# A nanobody at the helices and loop of holo-[acyl-carrier-protein] synthase

## The phenylalanine and its surroundings

Let us begin with a phenylalanine. It sat in a helix of our target, holo-[acyl-carrier-protein] synthase from Bacteria candidate phyla, offering its ring to a nanobody. The structures and binding effects we will discuss were computed, and only experiments could confirm them.

Here is the target: MVRIGVDIVDIPRIRKAYEKYRDRFLKRVYSDAEIDYAFSRIDPFPSLAVRFAAKEAILKASGLRLPYHRIEILGRPPQVFINGRKGEGFSISLSHSSHDAVAVVIWVDTGN

And here is the starting nanobody: EVQLVESGGGLVQAGGSLRLSCVASGIGANLYAMAWYRQPPGNERDWVATIIGDSTRYADSVKGRFTVSRDNAKNTLYLQMNSLEPEDTATYYCWDYDKKIWGQGTLVTVSS

This is the structural model for those sequences.
Amino acid sequence: MVRIGVDIVDIPRIRKAYEKYRDRFLKRVYSDAEIDYAFSRIDPFPSLAVRFAAKEAILKASGLRLPYHRIEILGRPPQVFINGRKGEGFSISLSHSSHDAVAVVIWVDTGN
Amino acid sequence: EVQLVESGGGLVQAGGSLRLSCVASGIGANLYAMAWYRQPPGNERDWVATIIGDSTRYADSVKGRFTVSRDNAKNTLYLQMNSLEPEDTATYYCWDYDKKIWGQGTLVTVSS
Repeated sequence: MVRIGVDIVDIPRIRKAYEKYRDRFLKRVYSDAEIDYAFSRIDPFPSLAVRFAAKEAILKASGLRLPYHRIEILGRPPQVFINGRKGEGFSISLSHSSHDAVAVVIWVDTGN
Repeated sequence: EVQLVESGGGLVQAGGSLRLSCVASGIGANLYAMAWYRQPPGNERDWVATIIGDSTRYADSVKGRFTVSRDNAKNTLYLQMNSLEPEDTATYYCWDYDKKIWGQGTLVTVSS
């Protein structure tokens, strides 16, 4: 079984959420590793937005119900980690423009 | 209207210490999300350290030697640099993530 999830996120909306809620927004949505990566770059918001889109797409593809900060998008190429463990069966691609971020997720459900 | 001015650079021997300052001025100045970058001679600007609220993050090359901090009463960001090495030679800039502005830079030269 192959499932697909996609999500598009408006980068300015992520910036506005960050400006309004600061640490509360960051810690609720992202892991420390994701925050570290984003803020090592001159503009962190494309990185934050595309990872938000990725988490939306992962939930759409898998049907999982998890808080966003328990889903991590780490590494080069980006890989999915769930509750600190590698997310089996996920393949992910991320992209952004100056305004929008998009994530595409393929999940291969081999059953149990 | 917000301006950032770095100071505290100079010539120092390897193993020595320096403290850099970045003073923010103008209407709307704040230091919530700030970074230090450095530009070695003939190279691109490299990320050094970030402070976001109470959280600090460091590039691997400076971890354990450099400390970023802020004094909100003085609108000043600091970079304490210890155990300096010749490869730390660069022009150091502060960066304001919210305003998307750079300071003018302050030169640090570490002699062996």

We number sequentially along each chain, without an antibody numbering scheme. That phenylalanine was the target's Phe39, and Ile42 followed in a loop. The site also included a helical stretch bearing Arg15, Tyr18 and Glu19, then Arg22 and Asp23. At each step a script altered the running best, initially the starting nanobody. Replacements always refer to the binder.

## The polar patch and the CDRs

The first step combined Y32I and D98Q. In CDR1, Tyr32 had rested on the target's Tyr18 and hydrogen-bonded to Asp23, while Asp98 in CDR3 had formed a salt bridge with Arg22. Once both were in the sequence, predicted affinity was far lower. No reliable pose emerged, and we cannot apportion blame between them.

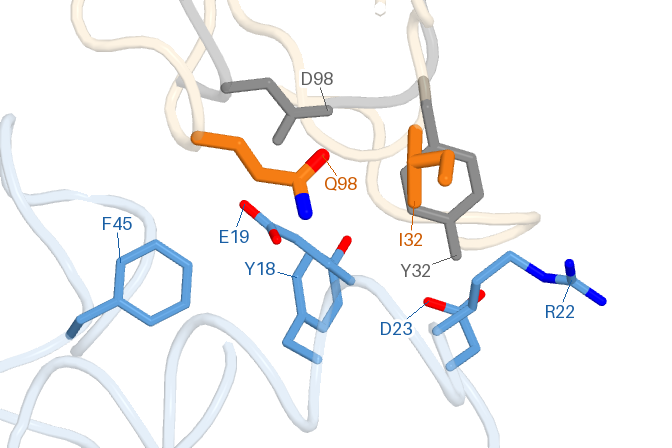
Y32I and D98Q near the target's Tyr18, Arg22 and Asp23, with old side chains gray, new ones orange and target residues blue. Only one of the repeated predictions is pictured each time, with dashes for its possible hydrogen bonds; the text counts only contacts that most of the models share.

Next, Y32F removed only the hydroxyl from the tyrosine that met the target's Tyr18 and Asp23. The computed result was weaker binding. Phe32 lay against Arg22 and Asp23 without the hydrogen bond, suggesting that the carboxylate wanted a donor.

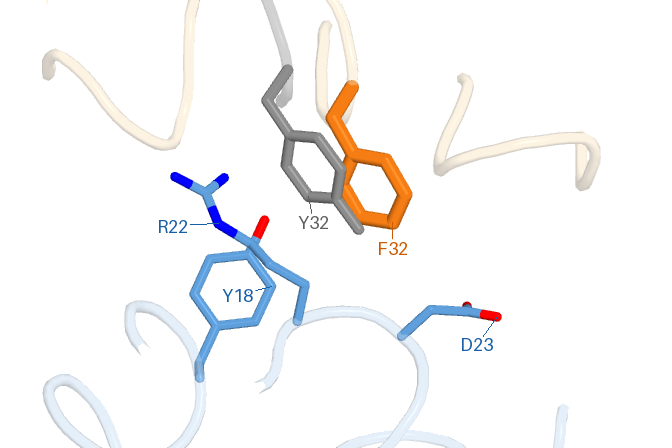
Y32F beside the target's Tyr18, Arg22 and Asp23.

D98S shortened and neutralized the partner of the target's Arg22. Predicted binding afterward was worse than that of the running best. Ser98 only grazed Arg15, Tyr18 and Glu19. The binder's Lys100 gained a salt bridge to the target's Asp43, but apparently this could not repay the lost one.

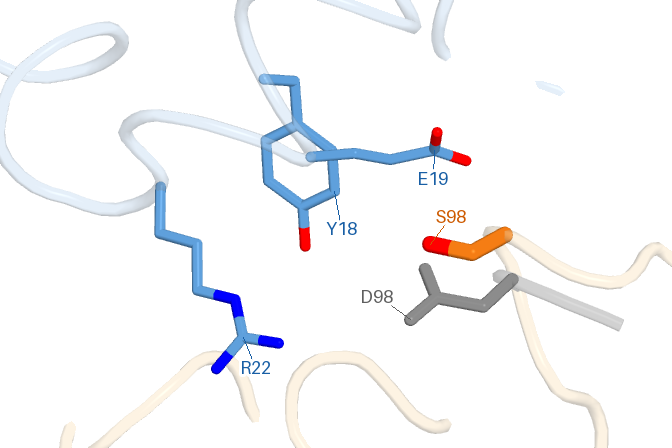
D98S with the target's Tyr18, Glu19 and Arg22.

Then came A33E with R57G. Ala33 in CDR1 had brushed the target's Tyr18, and Arg57 in CDR2 had leaned on Asp36. For this variant, the modelled interface bound far worse, with no trustworthy pose. Glutamate may have crowded the site, or glycine loosened CDR2, but the pair could not tell us.

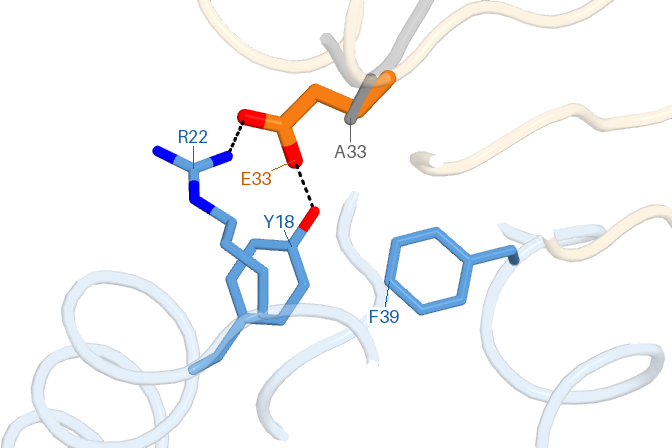
A33E near the target's Tyr18, Arg22 and Phe39.

## Around Phe39 and Ile42

W95V replaced a CDR3 tryptophan that both covered the target's Ile42 and hydrogen-bonded to its backbone. With valine in the sequence, expected affinity fell sharply, and the complex had no dependable arrangement. Valine lacks both the broad ring and its NH donor, so it probably could do neither job.

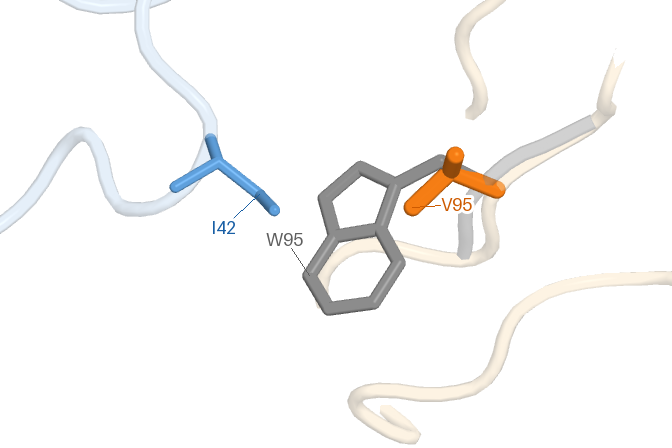
W95V laid onto the earlier design's pose, beside the target's Ile42.

Y97E changed another CDR3 aromatic, which had contacted the target's Phe39, Ile42 and Pro44 and hydrogen-bonded to the Phe39 backbone. The computation gave much weaker binding and no credible pose. A carboxylate among those nonpolar side chains would likely shed water for little return.

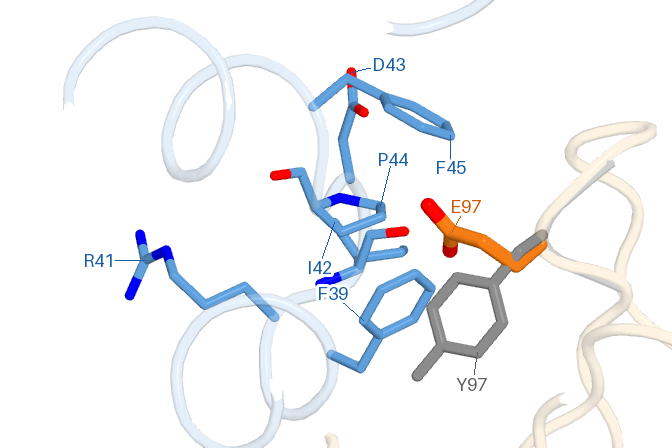
Y97E laid onto the earlier design's pose, with the target's Phe39, Ile42, Asp43 and Pro44.

Y97H put a smaller ring in place of that same tyrosine against the target's Phe39, Ile42 and Pro44. Modelled binding was worse than that of the running best. His97 hydrogen-bonded to the backbones of Phe39 and Ile42, yet kept its packing only with Phe39. Nonpolar coverage seemed to matter more here than hydrogen bonding.

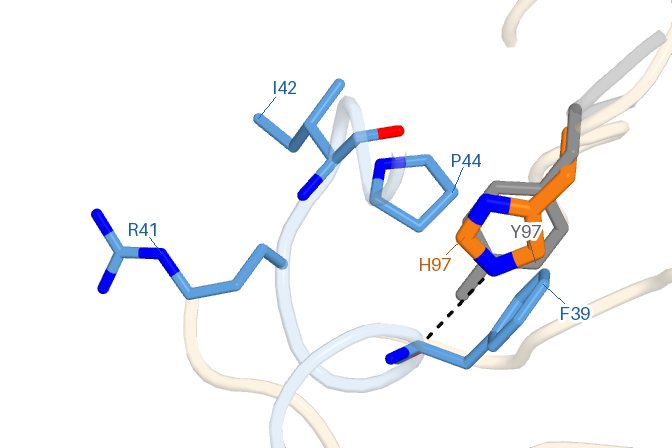
Y97H among the target's Phe39, Ile42 and Pro44.

T50L altered a CDR2 threonine that touched the target's Phe39 and hydrogen-bonded to its backbone. This interface was predicted to bind about the same. Leu50 kept the contact without the bond, and the bridge from the binder's Lys100 to Asp43 appeared. Perhaps gains and losses cancelled. We still had the starting design as our running best.

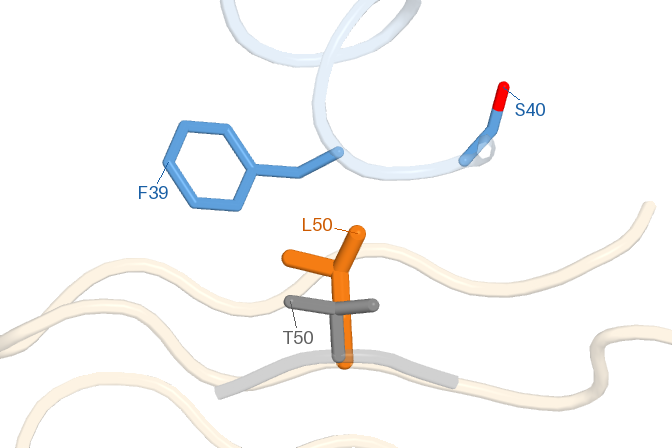
T50L next to the target's Phe39 and Ser40.

## The Tyr18 helix and neighboring contacts

A33I enlarged the alanine that lightly touched the target's Tyr18. Once it was in place, predicted affinity was far lower, and no convincing pose was found. With this replacement made alone, we could suspect that position 33 had little room for bulk.

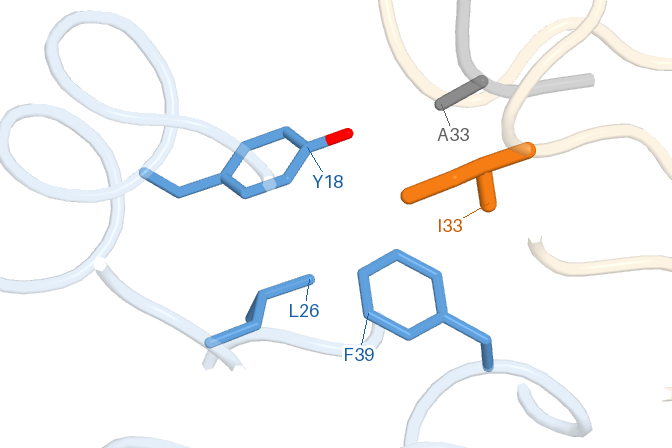
A33I with the target's Tyr18, Leu26 and Phe39.

K100I removed a CDR3 lysine whose positive charge sat close to the target's Arg15. Computed binding was much weaker, and the pose was uncertain. Relieving a repulsion should help, so the starting contacts did not explain this. The lysine's ability to reach Asp43, seen in other variants, offered one possibility.

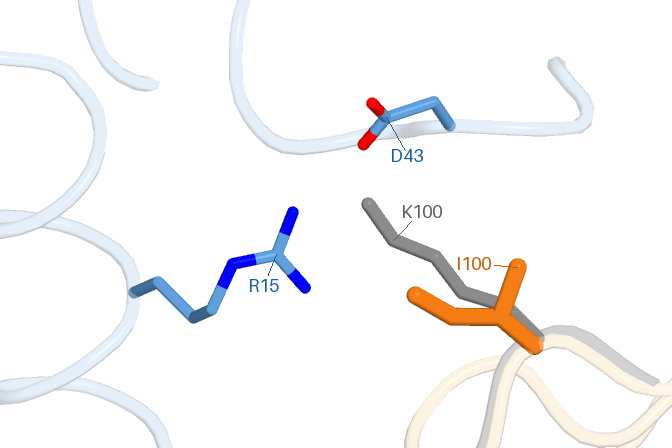
K100I laid onto the earlier design's pose, near the target's Arg15 and Asp43.

D98R reversed the charge of the aspartate paired with the target's Arg22. Binding was expected to be far worse than that of the running best, and the model settled on no reliable complex. An arginine facing an arginine plausibly turned attraction into repulsion, a harsher change than serine had been.

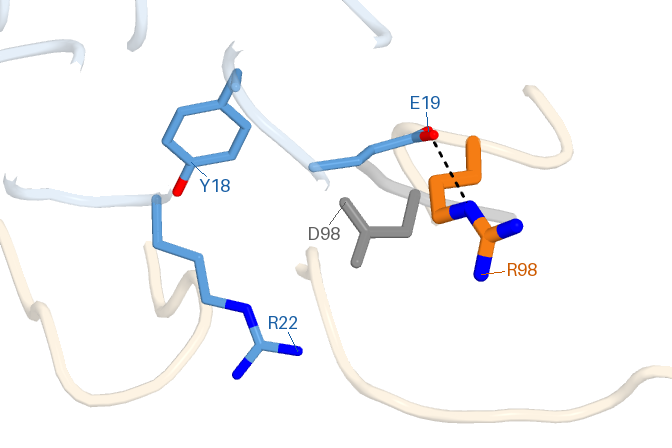
D98R with the target's Tyr18, Glu19 and Arg22.

Y32V came together with W95E, replacing the tyrosine at the target's Tyr18 and Asp23 and the tryptophan at Ile42. The variant was predicted to bind far worse and lacked a dependable pose. Both sites gave up a ring and a donor, although their separate costs remained unknown.

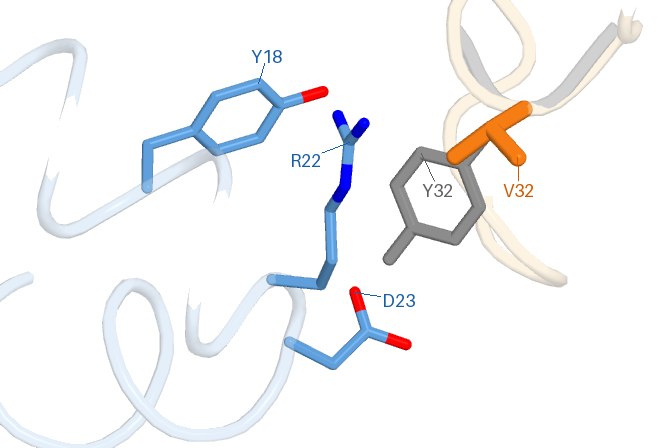
Y32V laid onto the earlier design's pose, by the target's Tyr18, Arg22 and Asp23.

A33G removed the methyl group from the alanine at the edge of the target's Tyr18. With glycine there, predicted affinity was higher, and A33G entered the running best. Gly33 still just skimmed Tyr18. The binder's Lys100 bridged to Asp43, while Thr50 lost its packing on Phe39 and Tyr97 its packing on Ile42. That bridge had also appeared without any gain, so extra room or backbone freedom seemed a likelier cause.

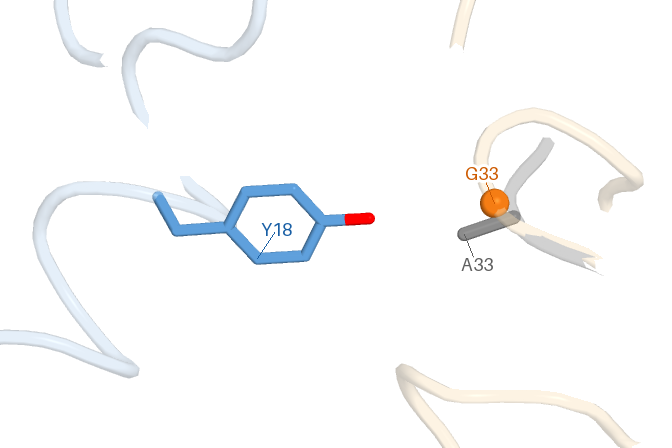
A33G beside the target's Tyr18.

K100L replaced the lysine, now paired with the target's Asp43 though still near Arg15. The computed outcome was much weaker binding, without a credible pose. Branched or straight at its base, a hydrophobic side chain seemed a poor fit among these charges.

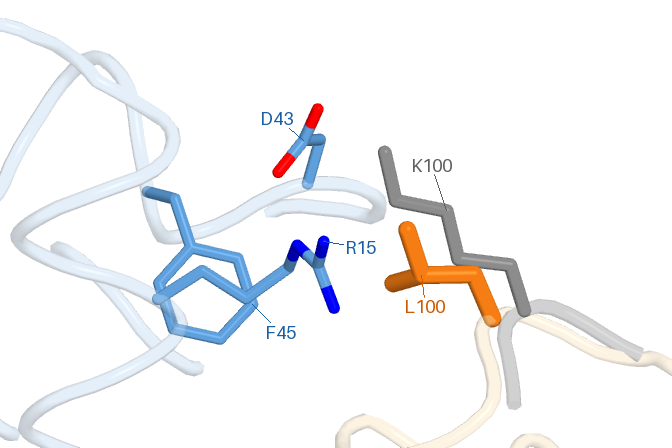
K100L with the target's Arg15, Asp43 and Phe45.

## CDR2 and CDR3 across the site

I52V and Y97F arrived together. Ile52 in CDR2 had rested on the target's Phe39, while Tyr97 touched Phe39 and Pro44 and hydrogen-bonded to the Phe39 backbone. Predicted binding was better than that of the running best, so we carried both forward with A33G.

Val52 stayed on Phe39, and Phe97 met Phe39, Ile42 and Pro44 without the hydrogen bond. The binder's Thr50 regained its packing on Phe39, and its Asn30 hydrogen-bonded to Arg22. A snugger nonpolar fit was plausible, but neither replacement could claim the credit alone.

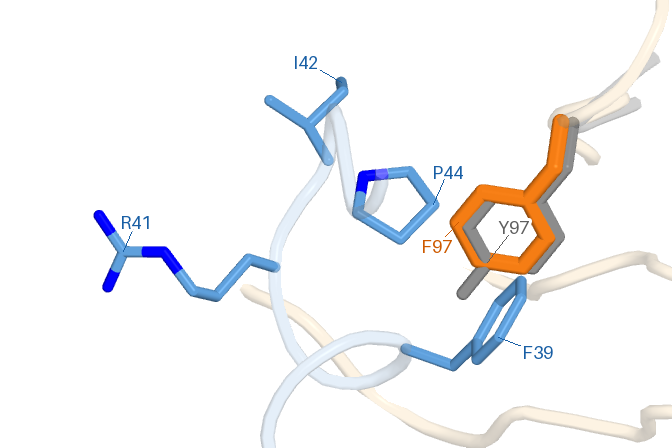
Y97F among the target's Phe39, Ile42 and Pro44.

G33S was paired with D98Y. Gly33 had grazed the target's Tyr18, while Asp98 bridged to Arg22, hydrogen-bonded to Tyr18 and lay near the like charge of Glu19. For this variant, the modelled interface bound worse.

Yet look at the new contacts. Ser33 hydrogen-bonded to Tyr18 and touched Phe39. Tyr98 spread over Arg15, Tyr18, Glu19 and Phe45, hydrogen-bonding to Glu19 and making a backbone hydrogen bond with Arg15. These apparently did not offset what went: the salt bridge, the free space at position 33, and the packing of the binder's Trp47 on Ser40 and Thr50 on Phe39. We could not say which loss mattered most.

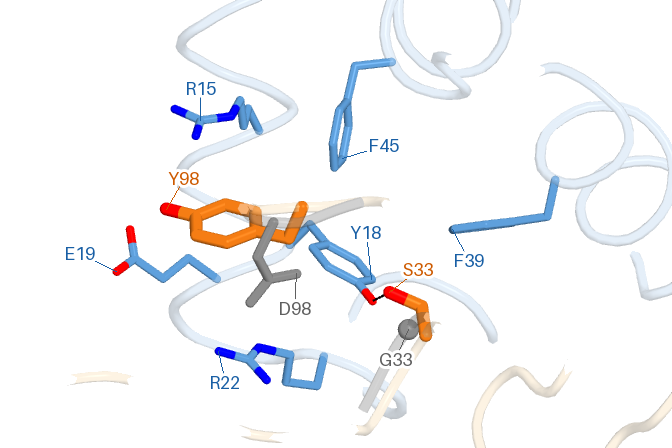
D98Y and G33S with the target's Arg15, Tyr18, Glu19, Arg22 and Phe39.

R57P replaced the CDR2 arginine lying against the target's Asp36. Once proline was in the sequence, predicted affinity was far higher, and it joined the running best. Pro57 still touched Asp36, and the binder's Asn30 lost its bond to Arg22, so contacts did not explain the gain. Proline restricts the backbone and may have held CDR2 in a suitable shape.

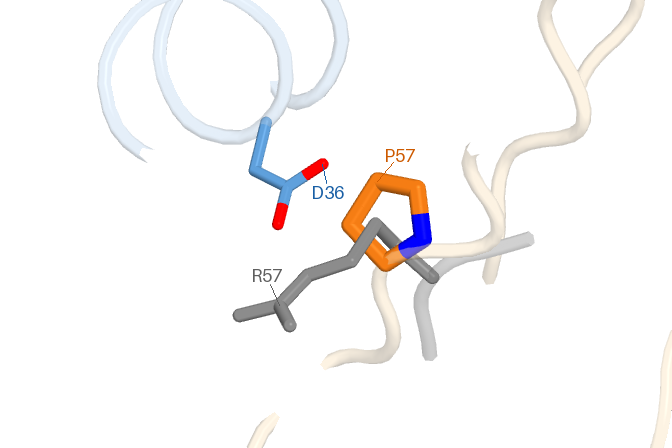
R57P against the target's Asp36.

V52L lengthened the valine resting on the target's Phe39. The computation indicated weaker binding. Leu52 reached Tyr18 as well as Phe39, the binder's Ser55 hydrogen-bonded to Asp36, and its Asp98 no longer lay close to Glu19. However, Thr50 lost its packing on Phe39, so the larger side chain may have disturbed its neighbors' fit.

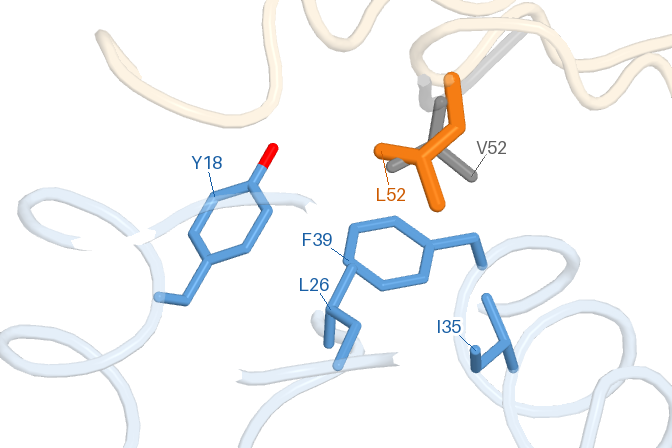
V52L with the target's Tyr18, Leu26, Ile35 and Phe39.

Y32P replaced a tyrosine that by now lay against the target's Tyr18, Arg22 and Asp23, hydrogen-bonding to both the side chain and backbone of Asp23. Expected binding was worse than that of the running best. Pro32 made only glancing contact with Tyr18 and Arg22, although the binder's Val52 picked up Tyr18. As with phenylalanine, the missing hydroxyl probably mattered, and here the aromatic ring was gone too.

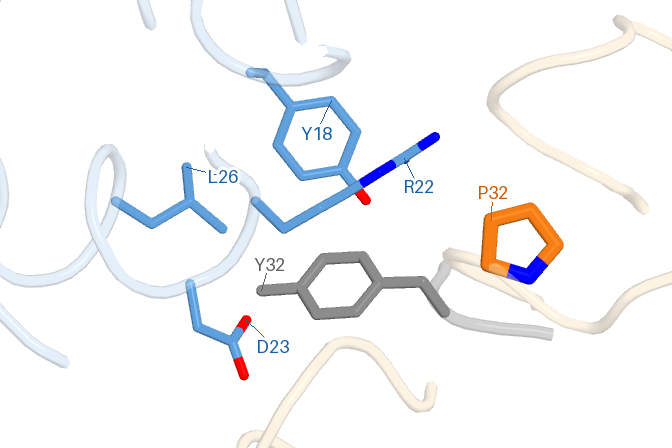
Y32P near the target's Tyr18, Arg22 and Asp23.

## The whole interface

The best design overall carried A33G, I52V, R57P and Y97F. It was predicted to bind far better than the start, with a confidently modelled interface.

Here is its sequence: EVQLVESGGGLVQAGGSLRLSCVASGIGANLYGMAWYRQPPGNERDWVATIVGDSTPYADSVKGRFTVSRDNAKNTLYLQMNSLEPEDTATYYCWDFDKKIWGQGTLVTVSS

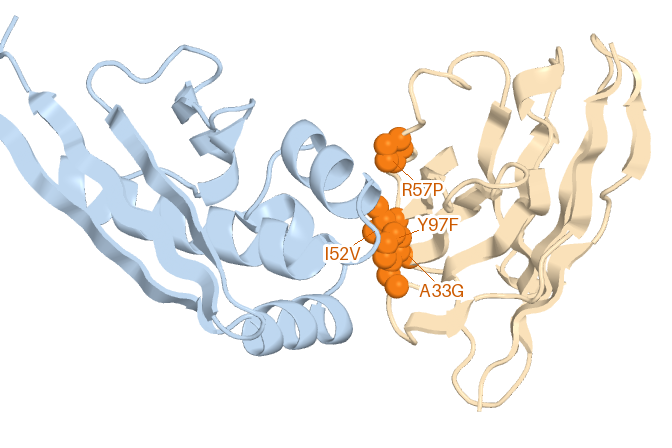
The whole final complex, with the target pale blue, the binder pale orange and side chains that differ from the start as orange spheres.

So what did this target want? Around its Phe39, Ile42 and Pro44, the predictions favored nonpolar coverage. The binder's Trp95 supplied a ring and a backbone hydrogen bond at Ile42, supported by the untested framework residues Tyr37 and Trp102. Position 97 suited a six-membered aromatic ring over histidine or glutamate. Phenylalanine there and valine at 52 were favored as a pair, while position 50 accepted threonine or leucine.

On the polar side, the predictions favored tyrosine at binder position 32, donating to the target's Asp23, and aspartate at 98, facing Arg22. They also favored keeping Lys100, even though its bridge to Asp43 was absent from the final model. Glycine at 33 and proline at 57 were preferred, probably for reasons of space and backbone shape.

Finally, the predictions argued against bulk at 33, leucine at 52, a small side chain at 95, a positive charge at 98 and aliphatic residues at 100. They favored keeping the central packing and the key polar partners over simply adding contacts.